# Mutating a minibinder against the AbiEi antitoxin

The target is the AbiEi antitoxin, a transcriptional regulator of a type IV toxin–antitoxin system from Actinomycetota.

Target sequence: MARPVTLVDLDGLGLPAAFSTSAALDAGLTRPLLDRLVRDGDLERLGRGLFLRREYGDGVDLDLVEIAVRAPSATICLTSALARHGLTDEIPAAVDIALPRTHWQPAVAARVAWHRFAEDTFTINRHDLPLTDYSRTATAGPTTAGQTTAGPVTIGLYSAERSIIDAFRTRGTTGSDVAIEALRRWLRDAAHHPADLLALCEHWPRTLTSLRNALEIML

Starting binder: MTLEELEERMTPEELLRYFRREAERLLRRGYNYTIEVYDGEDEEDMTEEQLQEMIRRMYRNLQQPQRRR

Co-folded model of the target and the binder:
Amino acid sequence: MARPVTLVDLDGLGLPAAFSTSAALDAGLTRPLLDRLVRDGDLERLGRGLFLRREYGDGVDLDLVEIAVRAPSATICLTSALARHGLTDEIPAAVDIALPRTHWQPAVAARVAWHRFAEDTFTINRHDLPLTDYSRTATAGPTTAGQTTAGPVTIGLYSAERSIIDAFRTRGTTGSDVAIEALRRWLRDAAHHPADLLALCEHWPRTLTSLRNALEIML
Amino acid sequence: MTLEELEERMTPEELLRYFRREAERLLRRGYNYTIEVYDGEDEEDMTEEQLQEMIRRMYRNLQQPQRRR
Repeated sequence: MARPVTLVDLDGLGLPAAFSTSAALDAGLTRPLLDRLVRDGDLERLGRGLFLRREYGDGVDLDLVEIAVRAPSATICLTSALARHGLTDEIPAAVDIALPRTHWQPAVAARVAWHRFAEDTFTINRHDLPLTDYSRTATAGPTTAGQTTAGPVTIGLYSAERSIIDAFRTRGTTGSDVAIEALRRWLRDAAHHPADLLALCEHWPRTLTSLRNALEIML
Repeated sequence: MTLEELEERMTPEELLRYFRREAERLLRRGYNYTIEVYDGEDEEDMTEEQLQEMIRRMYRNLQQPQRRR
């Protein structure tokens, strides 16, 4: 397998796992060299003006990586989050991504349905989901670089419980069937306690009545 | 067509279904769309004023969709 002949150490230039064209040019790379690195498979192109170093990109969802890099607060939500938790068989037409209402919404190449959530509850039950398998590309032990220039790219993911509540909050646009089926599936696990779900839902009092009514019917 | 003209021809429920279909058409044509999420967004729980504001925002988002890069 042919590798590009390059005297450039991307870590030595201070380039992270994902970087823009302008960051690369500021670091001393050229556009022809960037094009060669993409052609030779050393970089993946993540859309206009954004690159991912190949050692961080094996087997990853490049659309989610682009979203995470361009929108650091991006969080998988609603039907997309429910699907990741096994709580729906629905296939969204676009990935459902939450942003705080006050944050800038970037243009991306990925197919996205943006959901602008309230700031004060945005982080409730939001967890980091690693998108890159950095353990496969990590350099063992100390290196000559002396600093960490790359870590895993992560995106937010709401917990199963938060995602059920969000589906109830938005059932006029998400669909009542999606919310009800997600709750039904969640209840199949005996370790899942309805009281914990209701306690979490106290952050959204107007939704609590609907959730309680659904639980009374299903239990 | 203006929002006032659409509201004359459609109930709020019909209008929300119409907006959803238009959003799906935009996705297929190279655009992304944006949804504002409010606490208590269940249509049955909304006041008339809240429902009208949601409709106005959805219409505005459909008029200015974000093209994918």

Binding has not been measured; every structure and outcome here is a computed prediction.

## Design 1: G40→D + D42→P

Might this variant be expected to bind more poorly than the starting binder?

Result: No; it should bind better. Binder D42 gives up a salt bridge to target R171, and position 40 still only grazes target R206. The contacts do not explain the gain, though proline may stiffen the loop. Both mutations stay.

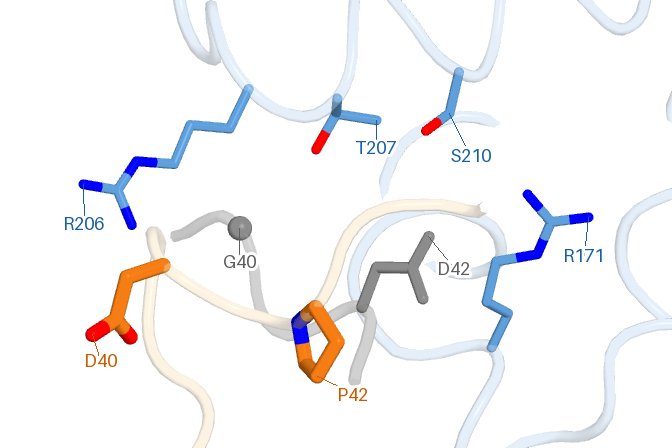
G40→D and D42→P near target R171 and R206, with old side chains gray, new ones orange and target residues blue. Here and below, any dashes link polar atoms that lie close in one sampled model; the description keeps to bonds found in a majority of the models.

## Design 2: I35→D + E44→Q

Could these mutations boost affinity over the best design so far?

Result: No, they likely reduce it sharply, and no reliable complex emerges. Binder I35 pairs its backbone with target W114 and R116 and rests against H115. Aspartate, charged and poorly suited to strands, may disrupt this pairing. Glutamine also removes the charge linking binder E44 to target R171.

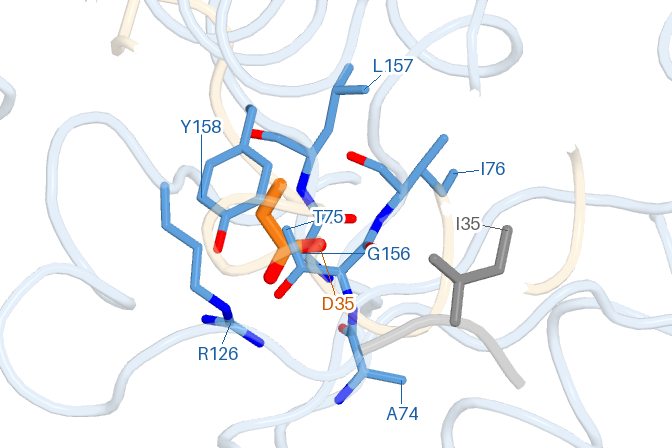
I35→D, overlaid on the earlier pose, with target residues including A74, T75 and I76.

## Design 3: T34→F + V37→Q

Would this pair likely compromise the binder's hold?

Result: Yes, likely severely; the binder's placement becomes uncertain. Binder T34 hydrogen-bonds to target Q105, which phenylalanine's side chain cannot do. Binder V37 nestles against target F117 and T170, where glutamine may be too long and polar.

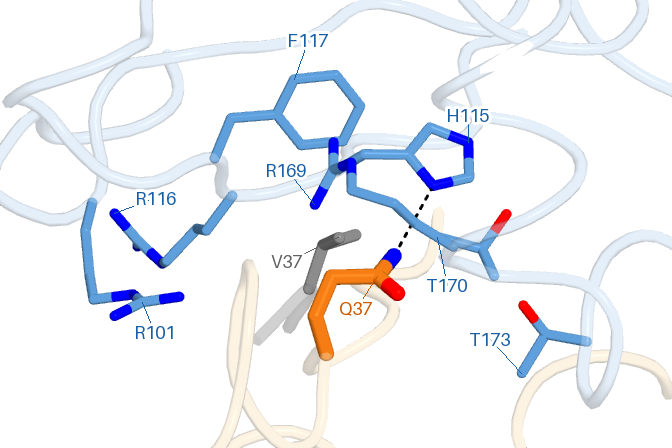
V37→Q beside target F117 and T170.

## Design 4: Y33→S + E43→D

Might this variant be expected to bind more poorly?

Result: Yes, far poorer binding is expected, with no dependable pose. Binder Y33 lies against target A113 and pairs with the W114 backbone, whereas binder E43 hardly reaches the target. Losing the ring is the likelier cause, though it is not tested alone.

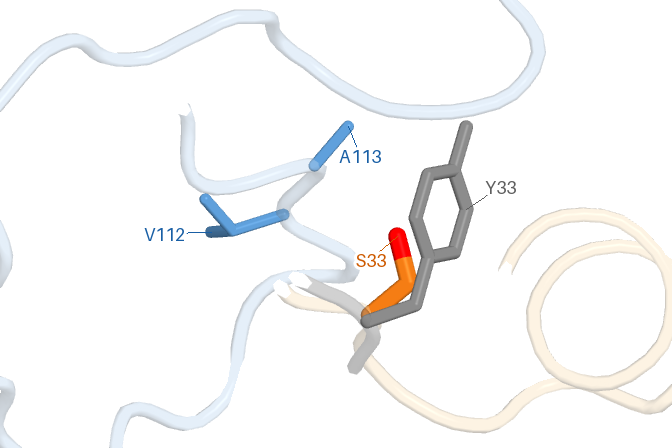
Y33→S beside target V112 and A113.

## Design 5: N32→S + Q66→K

Could these mutations boost affinity?

Result: No, they likely reduce it greatly, leaving the pose unresolved. Binder N32 hydrogen-bonds to the backbone of target A110 and V112, and binder Q66 to target Q105, P106 and W114. Serine is shorter and lysine's side chain cannot accept hydrogen bonds, so either site could suffer.

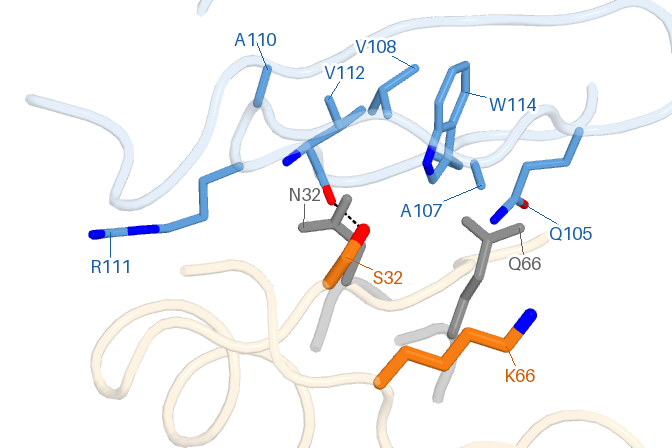
N32→S and Q66→K near target Q105, V112 and W114.

## Design 6: Y38→F + E44→K

Would this pair likely compromise the hold?

Result: Yes, it probably loosens it. Binder position 38 skims target R101 and R169 with either ring. Binder K44 loses glutamate's salt bridge to target R171, and a positive charge plausibly suits this arginine-rich patch poorly.

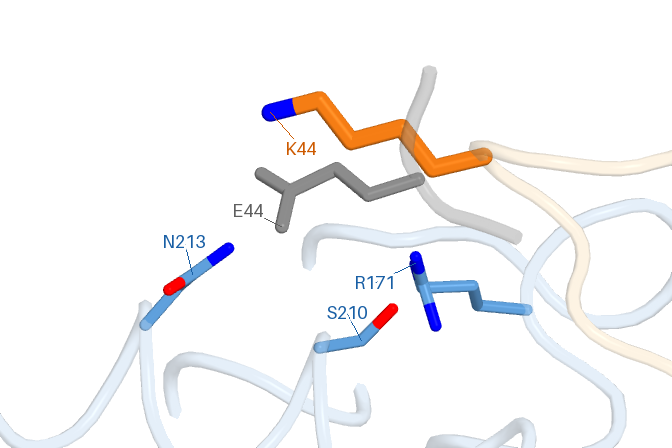
E44→K near target R171.

## Design 7: N32→M + M58→S

Might this variant be expected to bind more poorly?

Result: Yes, it should bind far more poorly, and no convincing pose is found. Methionine cannot reproduce binder N32's side-chain hydrogen bonds to the target backbone. Binder M58 only brushes target T173, but shrinking it might unsettle the binder's fold.

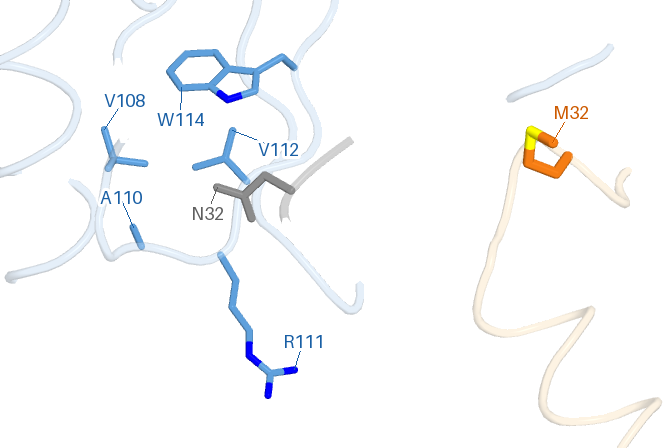
N32→M, overlaid on the earlier pose, near target A110 and V112.

## Design 8: L27→Y + Y33→A

Could these mutations boost affinity?

Result: No, a steep drop is likely, with no trustworthy complex. Binder L27 fits against target A93 and A94, where tyrosine may be too bulky. Alanine strips away binder Y33's ring, echoing design 4.

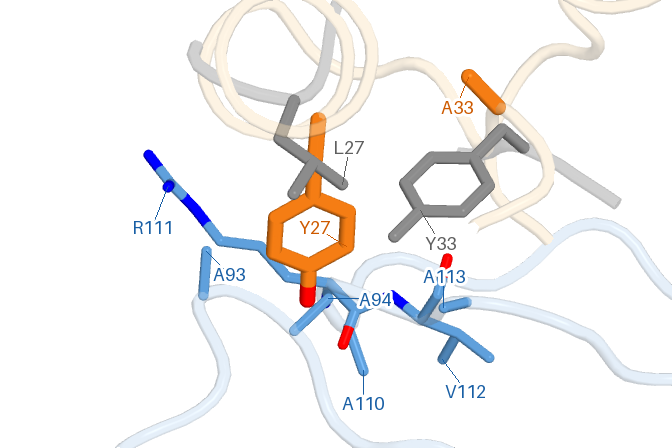
L27→Y and Y33→A, overlaid on the earlier pose, near target A93, A94 and A113.

## Design 9: L16→R + Y38→D

Would this pair likely compromise the hold?

Result: Unlikely; the hold would probably tighten. Binder L16 has no lasting target contact, whereas the longer arginine hydrogen-bonds to the backbone of target G172 and touches G175. Binder D38 stays peripheral, though its charge may complement target R101 and R169. Either could contribute, and both stay.

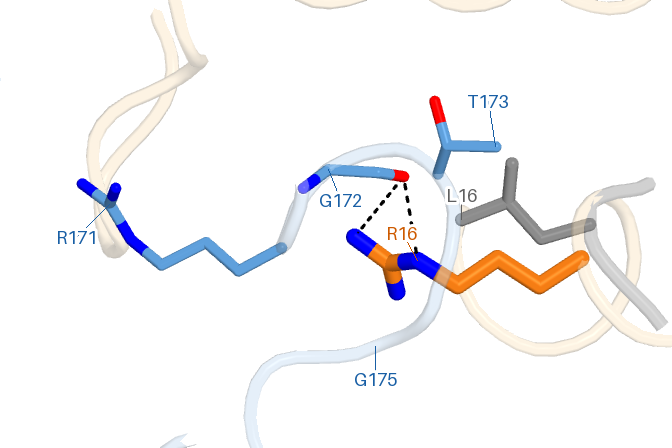
L16→R beside target G172 and G175.

## Design 10: N32→S + E43→V

Might this variant be expected to bind more poorly than design 9, the best design so far?

Result: Yes, much poorer binding is expected, without a settled pose. Serine may not span binder N32's contacts with target A110 through V112, while valine removes a negative charge near target R171.

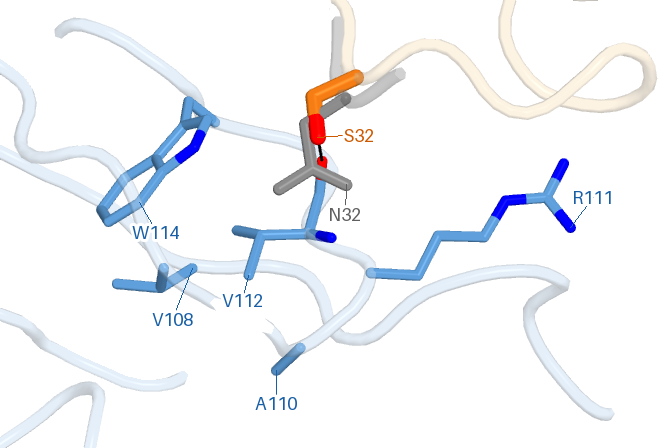
N32→S near target A110, R111 and V112.

## Design 11: N32→S + R60→E

Could these mutations boost affinity?

Result: No, they likely reduce it greatly. Binder S32 keeps its bond to target V112 but lets go of A110 and R111, and binder position 60 stays off the interface. The pose shifts: binder Y33 gains backbone pairing with target V112, while binder Q66 loses its bonds to target Q105 and W114, perhaps a costly trade here.

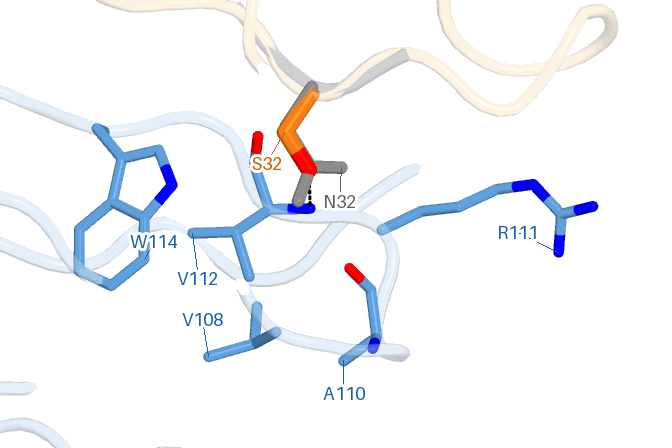
N32→S with target V108, V112 and W114.

## Design 12: E24→M + R69→H

Would this pair likely compromise the hold?

Result: Yes, likely by a wide margin. Binder position 24 still touches target A93, and binder H69 adds contacts, including target R48 and A109. Binder L27 loses target A93 and binder Q66 its bond to the target Q105 side chain, but these changes hardly explain so large a drop.

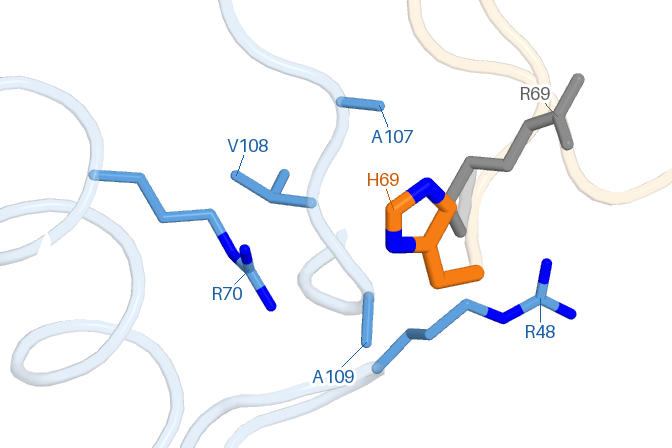
R69→H near target R48, A107 and A109.

## Design 13: N32→S + E41→V + E43→V

Might this variant be expected to bind more poorly?

Result: Yes, it should bind far more poorly, with no credible placement. Binder E41 lies against target R169 and T170. Swapping it for valine does not rescue the mutations of design 10.

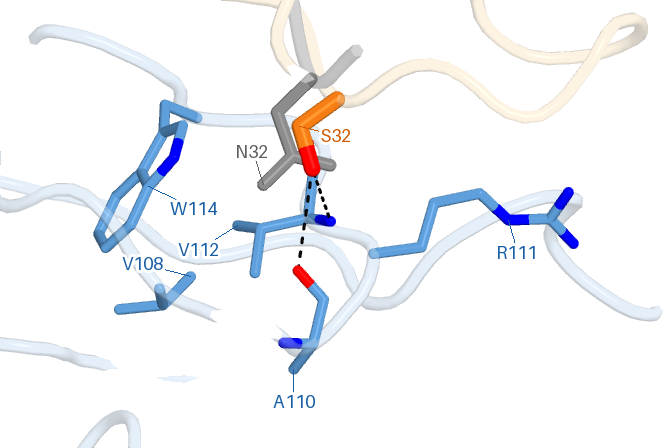
N32→S beside target R111 and V112.

## Design 14: N32→S + E43→V + E44→M

Could these mutations boost affinity?

Result: Yes, they likely boost it. Binder S32 again holds only target V112, and the pose shifts. Binder V43, in place of a marginal glutamate, bonds backbone to backbone with target R169 and leans on T170 and G172. Binder M44 settles against target R171 and G172, where E44 in design 9 has no stable contact.

Only E44→M separates this design from design 10, so methionine makes the difference in this combination, perhaps by anchoring the loop with its flexible, nonpolar side chain. All three mutations stay.

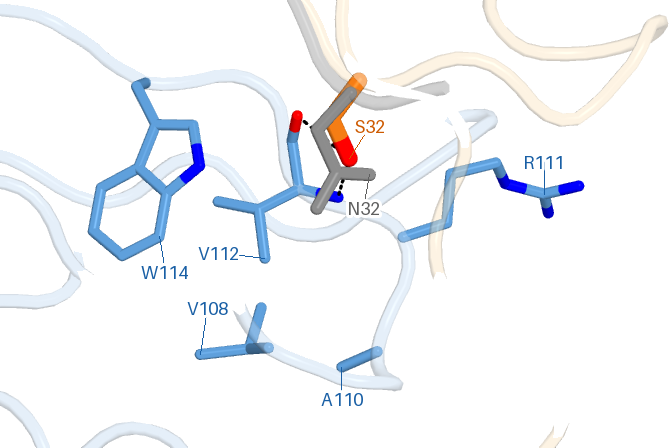
N32→S in the vicinity of target V112 and W114.

## Design 15: E7→M + E41→V

Would this pair likely compromise the hold of design 14, the best design so far?

Result: Unlikely; the hold would probably tighten. Binder position 7 remains off the interface, and V41 forfeits the salt bridge E41 now makes with target R206. The contacts offer no explanation for the gain. Both mutations stay.

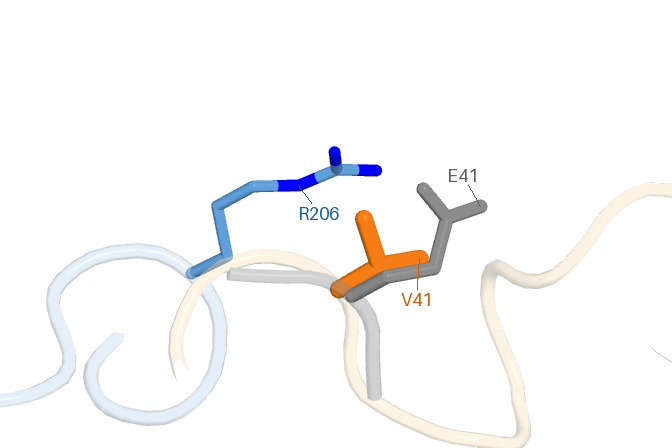
E41→V near target R206.

## Design 16: S32→N + D38→P

Might this variant be expected to bind more poorly?

Result: Yes, poorer binding is expected. Binder N32 regains target A110 and R111, but binder Y33 loses its pairing with target V112, and binder D39 its hydrogen bonds to target T121 and W204. Proline barely meets the target but may distort the neighboring loop; the mutations' effects cannot be separated.

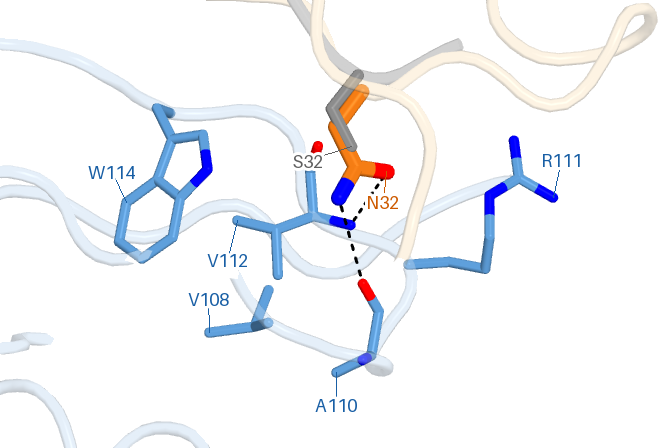
S32→N near target A110, R111 and V112.

## What the predictions favor

Design 15 is the best overall, with a confidently modelled interface and much better predicted binding than the start.

Final binder: MTLEELMERMTPEELRRYFRREAERLLRRGYSYTIEVDDDVPVMDMTEEQLQEMIRRMYRNLQQPQRRR

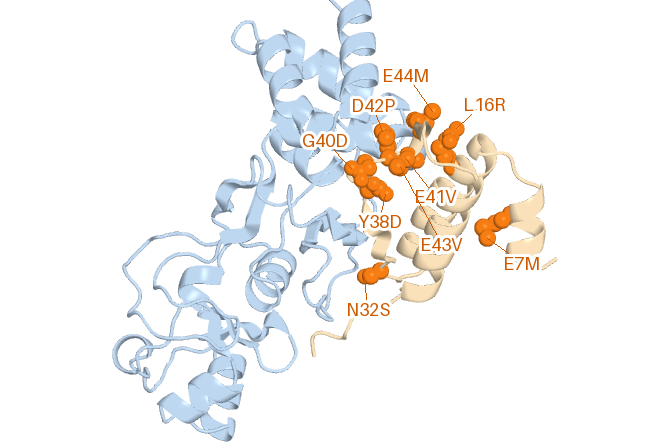
The final complex, with the target pale blue, the binder pale orange and mutated side chains as orange spheres.

The predictions favor a binder strand paired with target V112 through R116: aromatic Y33, a hydroxyl at T34 for target Q105, nonpolar, β-branched I35 and V37, and acidic E36 for target R101. Beside it, binder L27 covers target A93 and A94. Position 32 appears to suit a small polar residue, with serine favored only in designs that also carry V43 and M44.

In the following loop, binder D39 and D45 meet target R169 and R206. Binder P42, V43 and M44 supply nonpolar contacts around target R169 through G172, with the long binder R16 also reaching G172.

Although these mutations are tested only in combinations, the predictions argue against shrinking Y33, putting charged or polar residues at 35 or 37, adding bulk at 27 or 34, and placing lysine at 44. Extra contacts or salt bridges alone do not reliably improve predicted binding.